Client: The target is the phosphocarrier protein HPr from Bacillaceae: MIERQITISIENGLHARPAAELVKKLNQFKSTVSFYDGEKKINPKSVLSMMTSSIKQGQTIRVVVDGIDEEETMDWLTNNL

The starting antibody Fv is: VH: EVQLVQSGAEVKKPGASVKVSCKASGYTSNGFFMYWVRQAPGQGLEWIGEIFVLLGLLNFNEKFKSRATLTVDTSTSTAYLELSSLRSEDTAVYYCARDDDDIYWGQGTLVTVSS VL: DIQMTQSPSSLSASVGDRVTITCKASQNIYHFLAWFQQKPGKAPKGLIRSADTLLSGVPSRFSGSGSGTDFTLTISSLQPEDFATYYCQQGASYPQTFGQGTKVEIK

This is the structural model for those sequences.
């Protein structure tokens, strides 16, 4: 299990077409992934959860990844958030 | 497999409106986009706008925002594009697309705007 | 608006050739890029999403790569049914935009 804080660079944030694409990509990884906006837990493998999140460009979120491919998953997230 | 079937060709005069339908036949997903793209004769592709069907969230190309309306009737699995105040430069084939796990396209609807 | 520039605009190739088409974005689009195939008089057909993810029913001779601003579509061994125009599309920013297209013709 690895945990990292990531600052969102994506222009539209995590509630738009980019969020939907991220969900598709993240579902290819075997690890479980959780995003935390303060106390609010967001499931980034759920389109509905991501589309209803309020995460904006420039916001820092806490990302938790746990699984057999957790390093690959976290590296991808760091380069694509 | 999802198939998208669009309404037939339209001939319109400048200033009129057109409403193109796009009926899905294999709908099984709750979270997807329907988007619209047009292609003028001999030209490339131009994105008009999209709707995230589950939540009704709309995003438009600002070029079309004042003239375009996107709707979905979930009871009939049919999406609609309505484009008003038509001009000759709106002459194009209009495509619907469904973006789900895969991307599916309708067959296209030719809209001709001429006086 | 993000401009998508494809290279080459057209190419001639023979059956069995390896074909490479590039797509360059005017700003960072991360991996939010799709590839489409279009034949004359037909609707586009999806090939690849998220830069490198093959869509269902797409032959494995198609592959995509790249991130950021530079992307590539590769056809490892061109087949007769692959003669078409290919478009890239970015989904990172509104409005979504397409490249101008690359026409692949038989030699």
């Amino acid at each position: 299990m690895i945990e990292r804080q990531i600052t969102i660079s994506i222009e539209n944030g995590l509630h738009a077409r980019p969020a939907a694409e991220l969900v598709k990509k993240l579902n290819q990884f075997k690890s479980t992934v959780s995003f935390y906006d303060g106390e609010k837990k967001i499931n980034p493998k759920s389109v509905l959860s991501m589309m209803t999140s309020s995460i904006k460009q420039g916001q820092t979120i806490r990302v938790v990844v746990d699984g057999i491919d957790e390093e690959e998953t976290m590296d991808w997230l760091t380069n694509n958030l | 497999e999802v198939q998208l079937v669009q309404s037939g060709a339209e001939v319109k005069k400048p200033g009129a409106s057109v409403k193109v339908s796009c009926k899905a036949s294999g709908y099984t997903s709750n979270g997807f986009f329907m988007y619209w793209v047009r292609q003028a004769p001999g030209q490339g592709l131009e994105w008009i706008g999209e709707i995230f069907v589950l939540l009704g969230l709309l995003n438009f190309n600002e070029k079309f925002k004042s003239r375009a309306t996107l709707t979905v009737d979930t009871s009939t699995s049919t999406a609609y594009l309505e484009l008003s105040s038509l001009r000759s430069e709106d002459t194009a084939v209009y495509y619907c697309a469904r973006d789900d796990d895969d991307i599916y396209w309708g067959q296209g609807t030719l809209v001709t705007v001429s006086s | 608006d993000i401009q998508m520039t494809q290279s080459p605009s057209s190419l001639s190739a023979s059956v069995g050739d390896r074909v490479t088409i590039t797509c360059k974005a005017s700003q960072n689009i991360y991996h939010f890029l799709a590839w489409f195939q279009q034949k004359p008089g037909k609707a586009p057909k999806g090939l690849i999403r998220s830069a490198d993810t093959l869509l269902s029913g797409v032959p494995s001779r198609f592959s995509g790569s790249g991130s950021g601003t530079d992307f590539t579509l590769t056809i490892s061994s061109l087949q007769p049914e692959d003669f078409a125009t290919y478009y890239c599309q970015q989904g990172a920013s509104y409005p979504q935009t397409f490249g101008q297209g690359t026409k692949v013709e038989i030699k």

Consultant: The structures and binding effects discussed here all come from computation, not measurement.

Client: Numbering runs sequentially along each chain, with H: for heavy, L: for light and no prefix for the target. The first variant combines H:L54H and L:Y94M. H:Leu54 rests against Leu48, while L:Tyr94 lies against Arg17 and hydrogen-bonds to its backbone. Do these replacements leave binding intact?

Consultant: Yes, predicted binding is essentially untouched, and the start remains the parent sequence. Neither new residue keeps a steady contact, though, and the antibody sits differently on the target, so the old contacts may still matter in the original arrangement.

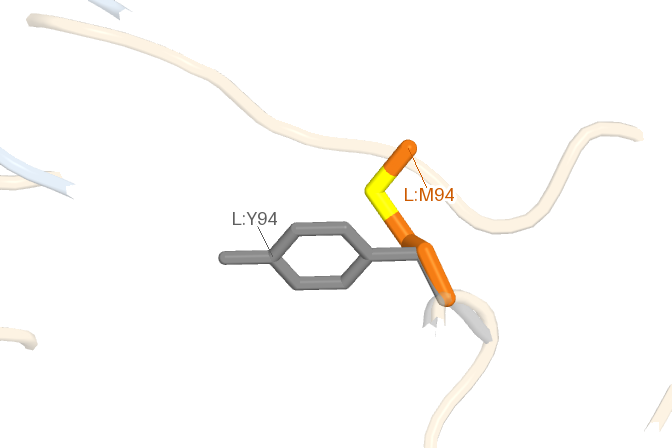
L:Y94M, with the old binder laid onto the new pose: old side chain gray, new one orange, and target residues, blue in other close-ups, too distant to draw. Here and below, any dashes link polar atoms that lie close in one sampled model; the text goes by what most predictions agree on, which may be fewer bonds.

Client: H:Asp100 grazes Lys24, L:His31 touches Trp76 and hydrogen-bonds to Asn80, and L:Ser93 hydrogen-bonds to Glu11. Do H:D100Y, L:H31T and L:S93Q together do anything to binding?

Consultant: Yes, they weaken it in the prediction, so they are set aside. No reliable bound arrangement emerges. Disturbing those hydrogen bonds could contribute, but no single replacement can be blamed.

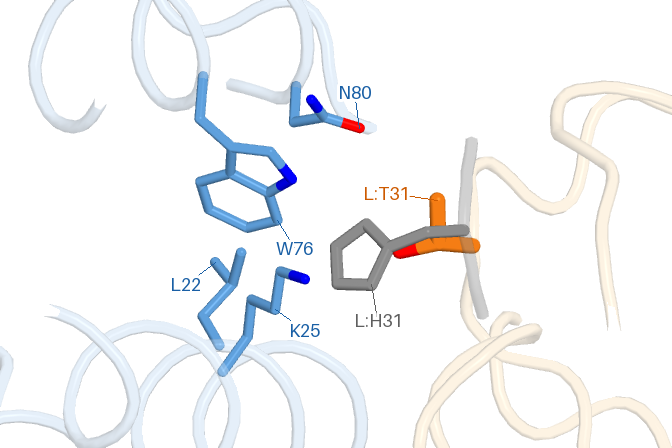
L:H31T with target residues Leu22, Lys25, Trp76 and Asn80.

Client: In CDR-L2, L:Ser50 hydrogen-bonds to Glu21 and L:Thr53 to Gln28. Would L:S50R with L:T53L hurt how the antibody sticks?

Consultant: Yes, the pair is predicted to hurt badly, and the antibody's placement becomes uncertain. Leucine's side chain cannot hydrogen-bond, and arginine may be too long and too positive beside Lys24 and Lys25, despite the acidic Glu21.

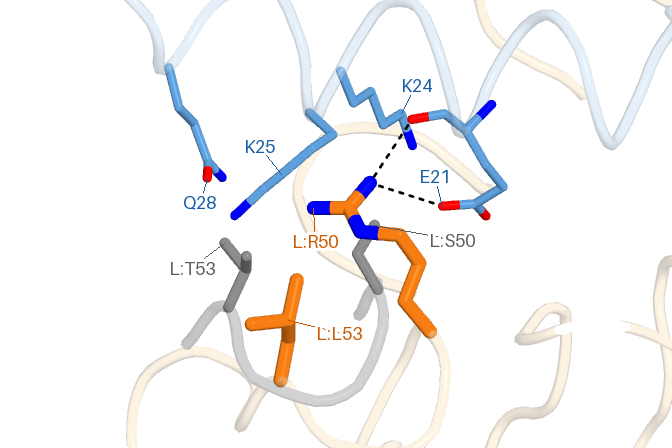
L:S50R and L:T53L with target residues Glu21, Lys24, Lys25 and Gln28.

Client: L:Phe32 in CDR-L1 nestles among Ile10, Pro18, Glu21 and Leu22. How would L:F32N change the interaction?

Consultant: It would weaken it greatly, according to the prediction. There is no trustworthy structure to inspect, but this replacement comes alone, and a small polar amide probably covers that largely nonpolar patch poorly.

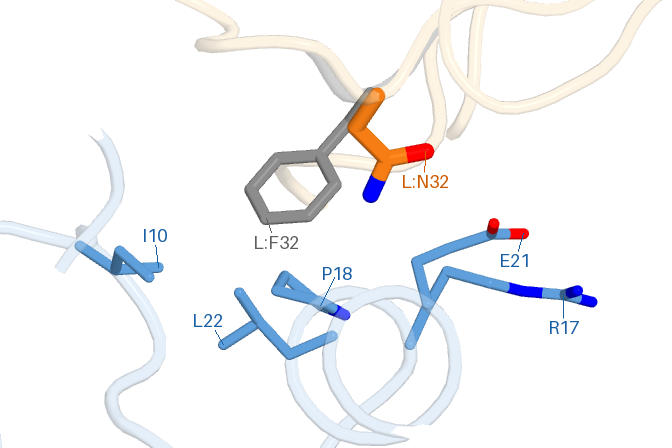
L:F32N laid onto the parent's pose, with target residues Ile10, Arg17, Pro18, Glu21 and Leu22.

Client: Its neighbor L:His31 meets Trp76 and Asn80. Does L:H31F make this a better binder?

Consultant: Yes, it is predicted to, and this becomes the parent sequence. Phenylalanine gives up the hydrogen bond to Asn80 but fits against Glu21, Leu22, Trp76 and Asn80. Broader nonpolar packing likely outweighs the lost bond.

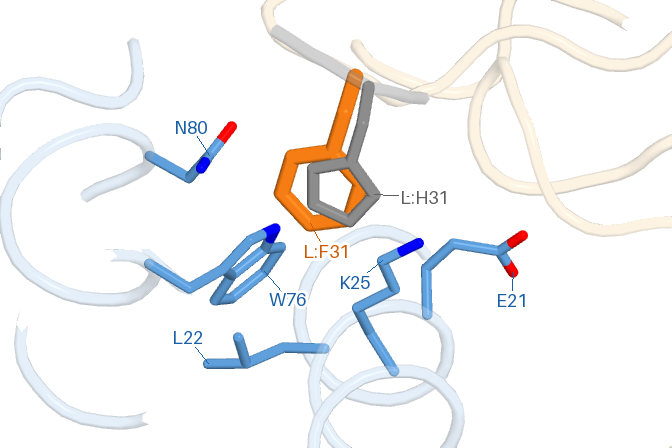
L:H31F with target residues Glu21, Leu22, Lys25, Trp76 and Asn80.

Client: Next come H:F33D, L:Q27N and L:F31N. H:Phe33 in CDR-H1 covers Ala16, Arg17, Ala20 and Met51, L:Gln27 hydrogen-bonds to Glu11, and L:Phe31 occupies the Trp76 patch. Say whether this set raises binding.

Consultant: It doesn't; it lowers predicted binding sharply and leaves no dependable model of the complex. Trading two well-packed rings for small polar groups is the likely cost, although the replacements' effects cannot be separated.

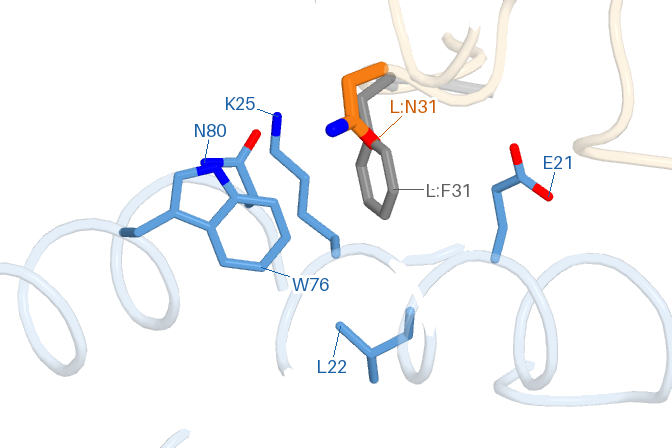
L:F31N laid onto the parent's pose, with target residues Glu21, Leu22, Lys25, Trp76 and Asn80.

Client: L:Tyr30 lies along Ser9 and Ile10, hydrogen-bonding to the backbone of Ser9 and Glu11. Does L:Y30N, with L:F31R at the Trp76 patch, leave binding intact?

Consultant: No, the pair impairs modelled binding. L:Asn30 only brushes Asn80, and L:Arg31 retains just Trp76. The salt bridge from L:Asp52 to Lys25 and L:Tyr94's hydrogen bond also go. The rings seem to seat this loop better than the polar pair does.

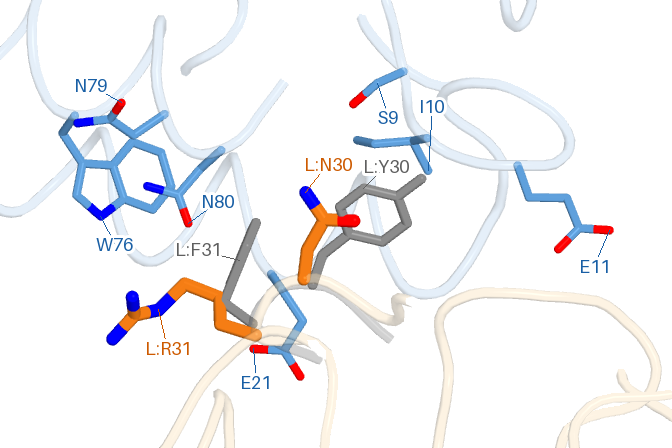
L:F31R and L:Y30N with target residues including Ser9, Ile10, Glu11, Trp76 and Asn80.

Client: H:Asn59 in CDR-H2 scarcely reaches Ala16. The framework residue L:Arg49 forms a salt bridge with Glu21 and leans on Lys24, its charge close to both Lys24 and Arg17. Do H:N59L and L:R49H do anything to binding at all?

Consultant: Yes, they strengthen computed binding greatly, and both join the parent sequence. H:Leu59 settles against Ala16, while L:His49 keeps the Lys24 contact without the salt bridge. Lys24 switches salt-bridge partners from H:Asp101 to H:Asp99. A mostly neutral histidine plausibly relieves repulsion, though the leucine may share the credit.

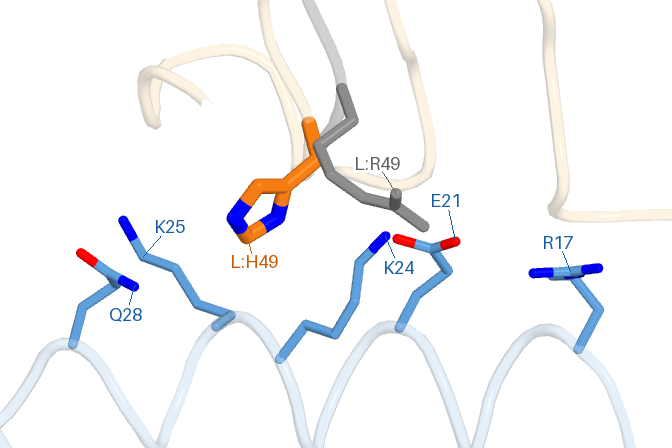
L:R49H with target residues Arg17, Glu21, Lys24, Lys25 and Gln28.

Client: H:Phe33 spans Ala16, Arg17, Ala20 and Met51; H:Phe52 covers Val47 and Met51; L:Phe31 meets Leu22, Trp76 and Asn80. Would H:F33W, H:F52Y and L:F31L hurt binding?

Consultant: Yes, they are predicted to hurt a great deal. H:Trp33 loses Ala20, H:Tyr52 loses Met51, and L:Leu31 holds only Trp76. Each change looks conservative, yet each reaches less of the target, suggesting that shape matters as well as hydrophobicity.

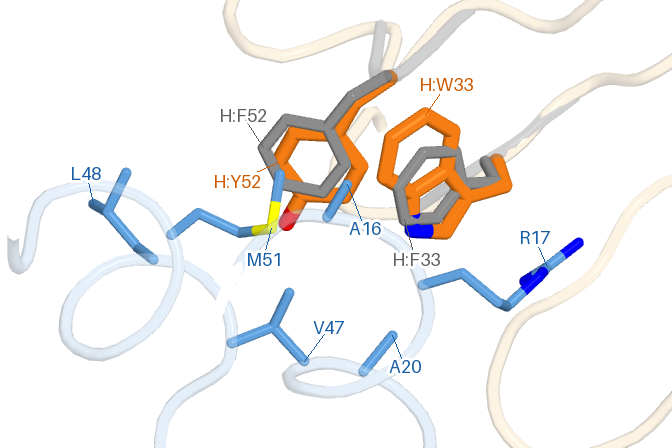
H:F33W and H:F52Y with target residues Ala16, Arg17, Ala20, Val47, Leu48 and Met51.

Client: H:Tyr35 skims Arg17, H:Phe52 sits on Val47 and Met51, and H:Leu59 touches Ala16. How would H:Y35F, H:F52Y and H:L59N change the interaction?

Consultant: They would be expected to weaken it. H:Phe35 and H:Tyr52 keep their predecessors' contacts, but Ala16 loses its packing with both H:59 and H:Phe33. That loss, or a hydroxyl beside nonpolar Val47 and Met51, could be responsible.

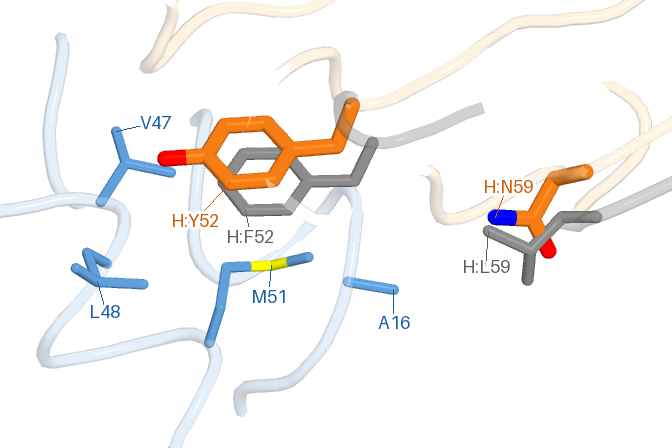
H:F52Y and H:L59N with target residues Ala16, Val47, Leu48 and Met51.

Client: H:Leu54 touches Leu48, L:Tyr30 holds the Ser9 to Glu11 loop, and L:Gln96 just reaches Arg17. Do H:L54E, L:Y30R and L:Q96L make a better binder?

Consultant: No, it is predicted to be about the same, so the parent sequence stays. H:Glu54 still meets Leu48, L:Arg30 hydrogen-bonds to Ser9 and lies against Ile10, and L:Leu96 rests on Arg17. Arginine's length and hydrogen-bond donors may let it stand in for tyrosine.

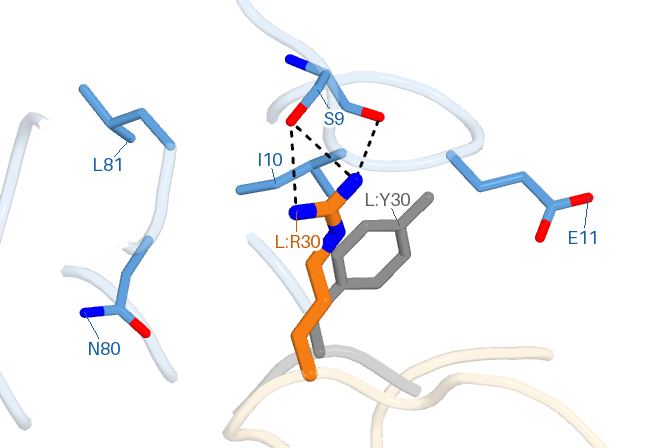
L:Y30R with target residues Ser9, Ile10, Glu11, Asn80 and Leu81.

Client: H:Phe33 covers the patch around Ala20, and L:Gly91 in CDR-L3 lightly contacts Arg17 and Pro18. Say whether H:F33N with L:G91K raises binding.

Consultant: It doesn't; computed binding falls steeply, with no convincing placement on the target. Asparagine probably cannot replace the ring's packing, and lysine would add bulk and positive charge beside Arg17. Either might suffice.

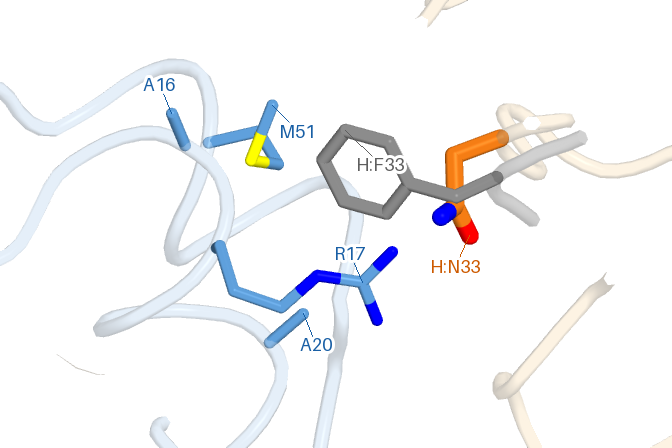
H:F33N laid onto the parent's pose, with target residues Ala16, Arg17, Ala20 and Met51.

Client: H:Asp100 grazes Lys24, L:His49 leans on it, and L:Gly91 borders Arg17 and Pro18. Do H:D100Q, L:H49F and L:G91D leave binding intact?

Consultant: No, they severely impair predicted binding, and the structure is too uncertain to read contacts from. Variants with either charge at L:91 fare badly, hinting at a lack of room there, but both carry other replacements.

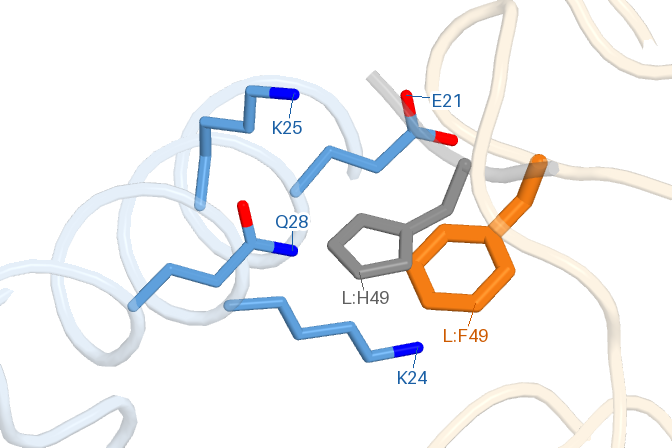
L:H49F with target residues Glu21, Lys24, Lys25 and Gln28.

Client: In the parent sequence, L:Phe32 contacts Ile10, Pro18 and Glu21. Does L:F32I do anything to binding?

Consultant: Not really, it is neutral in the prediction and is not carried forward. Isoleucine loses Ile10 but keeps Pro18 and Glu21. Set beside the asparagine result, this suggests that the position needs nonpolar bulk, though not necessarily a ring.

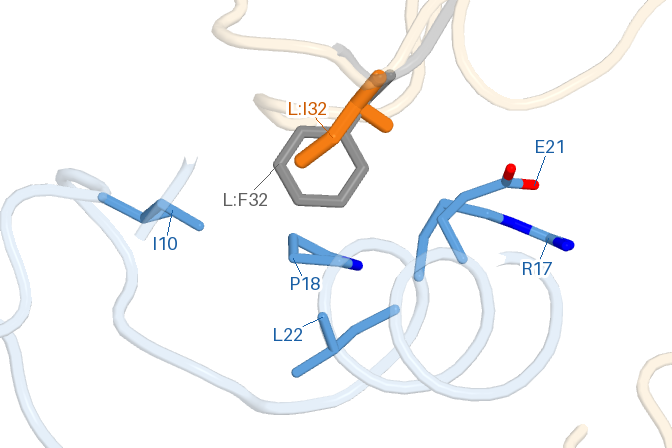
L:F32I with target residues Ile10, Arg17, Pro18, Glu21 and Leu22.

Client: H:Tyr35 skims Arg17, H:Leu54 rests on Leu48, and H:Asp101 in CDR-H3 now only brushes Lys24. Would H:Y35F, H:L54M and H:D101Y hurt how the antibody sticks?

Consultant: No, they are actually predicted to help, and all three enter the parent sequence. H:Tyr101 lies against Lys24 and Asn27, while H:Phe35 and H:Met54 keep the earlier contacts. H:Phe32 gains Val47, although H:Phe33 loses Met51. A ring along lysine's hydrocarbon stem is a plausible gain, but no variant isolates it.

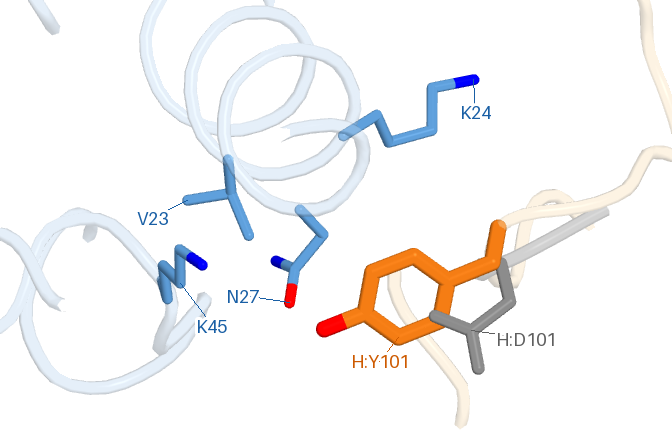
H:D101Y with target residues Val23, Lys24, Asn27 and Lys45.

Client: H:Phe32 touches Lys24 and Val47, L:Tyr30 hydrogen-bonds to the backbone of Ser9 and Glu11, and L:Gln96 grazes Arg17. How would H:F32I, L:Y30F and L:Q96Y change the interaction?

Consultant: They would weaken it, as modelled. H:Ile32 keeps both contacts, but L:Phe30 lies on Ser9 and Ile10 without hydrogen bonds. L:Tyr96 presses on Arg17, and H:Phe52 trades Val47 for Ala16 and Arg17. The missing hydroxyl at L:30 or the rearranged packing may explain the decline.

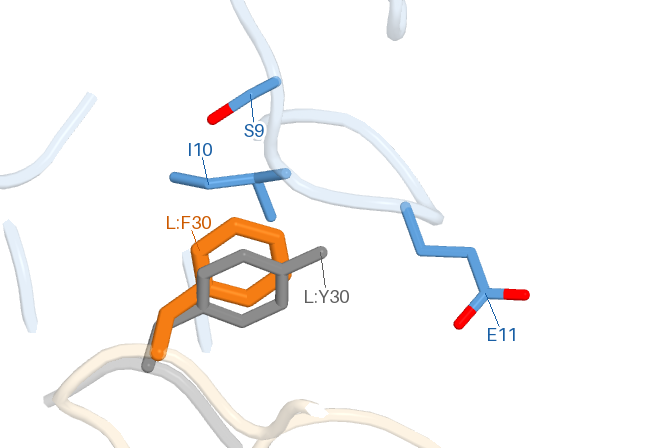
L:Y30F with target residues Ser9, Ile10 and Glu11.

Client: With H:Phe32 on Lys24 and Val47, H:Leu59 now only skimming Ala16, and L:Gln96 at the edge of Arg17, do H:F32Y, H:L59N and L:Q96L make a better binder?

Consultant: No, predicted binding is much the same, and the parent sequence stands. H:Tyr32 and H:Asn59 make no lasting contact, while L:Leu96 rests against Arg17. That gain may offset the losses, or these contacts may matter little.

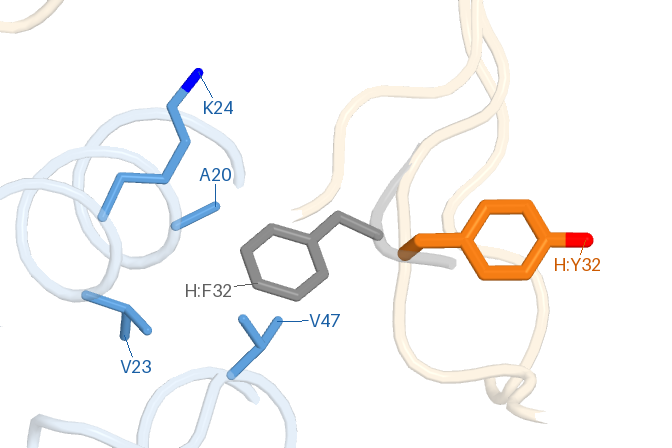
H:F32Y with target residues Ala20, Val23, Lys24 and Val47.

Client: Which design ranks best overall?

Consultant: The one carrying H:Y35F, H:L54M, H:N59L, H:D101Y, L:H31F and L:R49H. It is predicted to bind far better than the start, and its interface is modelled with confidence.

Its sequence is: VH: EVQLVQSGAEVKKPGASVKVSCKASGYTSNGFFMFWVRQAPGQGLEWIGEIFVMLGLLLFNEKFKSRATLTVDTSTSTAYLELSSLRSEDTAVYYCARDDYDIYWGQGTLVTVSS VL: DIQMTQSPSSLSASVGDRVTITCKASQNIYFFLAWFQQKPGKAPKGLIHSADTLLSGVPSRFSGSGSGTDFTLTISSLQPEDFATYYCQQGASYPQTFGQGTKVEIK

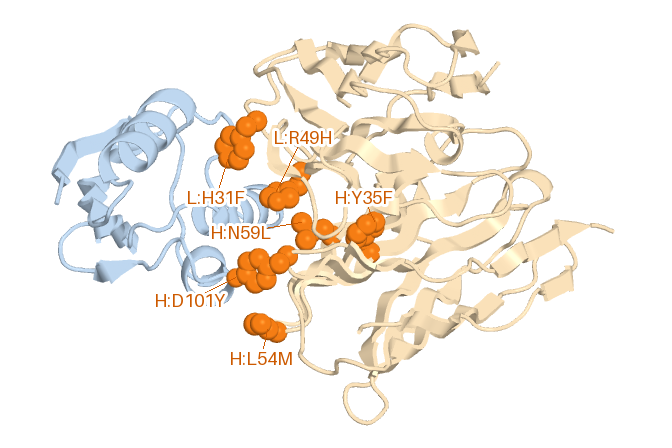
The whole final complex, with the target pale blue, the binder pale orange and side chains that differ from the start as orange spheres.

Client: What does this target want from a binder?

Consultant: The predictions favor well-fitted nonpolar side chains on its helices. The clearest evidence comes from single replacements: phenylalanine at L:31 against Leu22, Trp76 and Asn80, and phenylalanine or isoleucine at L:32 over Pro18 and Glu21. Combined replacements point less directly to keeping H:Phe33 on Ala16, Arg17 and Ala20, H:Phe52 on Val47 and Met51, and H:Tyr101 on Lys24 and Asn27.

Around that packing, the best model meets the target's positive charges with acids: H:Glu50 with Arg17, H:Asp99 with Arg17 and Lys24, and L:Asp52 with Lys25, although no variant replaces these. Histidine appears preferable to arginine at L:49. At L:30, a long hydrogen-bond donor such as tyrosine or arginine seems to suit the backbone around Ser9, whereas H:54 tolerates varied side chains.

The predictions argue against asparagine at L:32 and, with less certainty about individual causes, against small polar residues at L:31 or H:33, tyrosine at H:52, arginine at L:50 beside the target's lysines, and charged side chains in place of L:Gly91.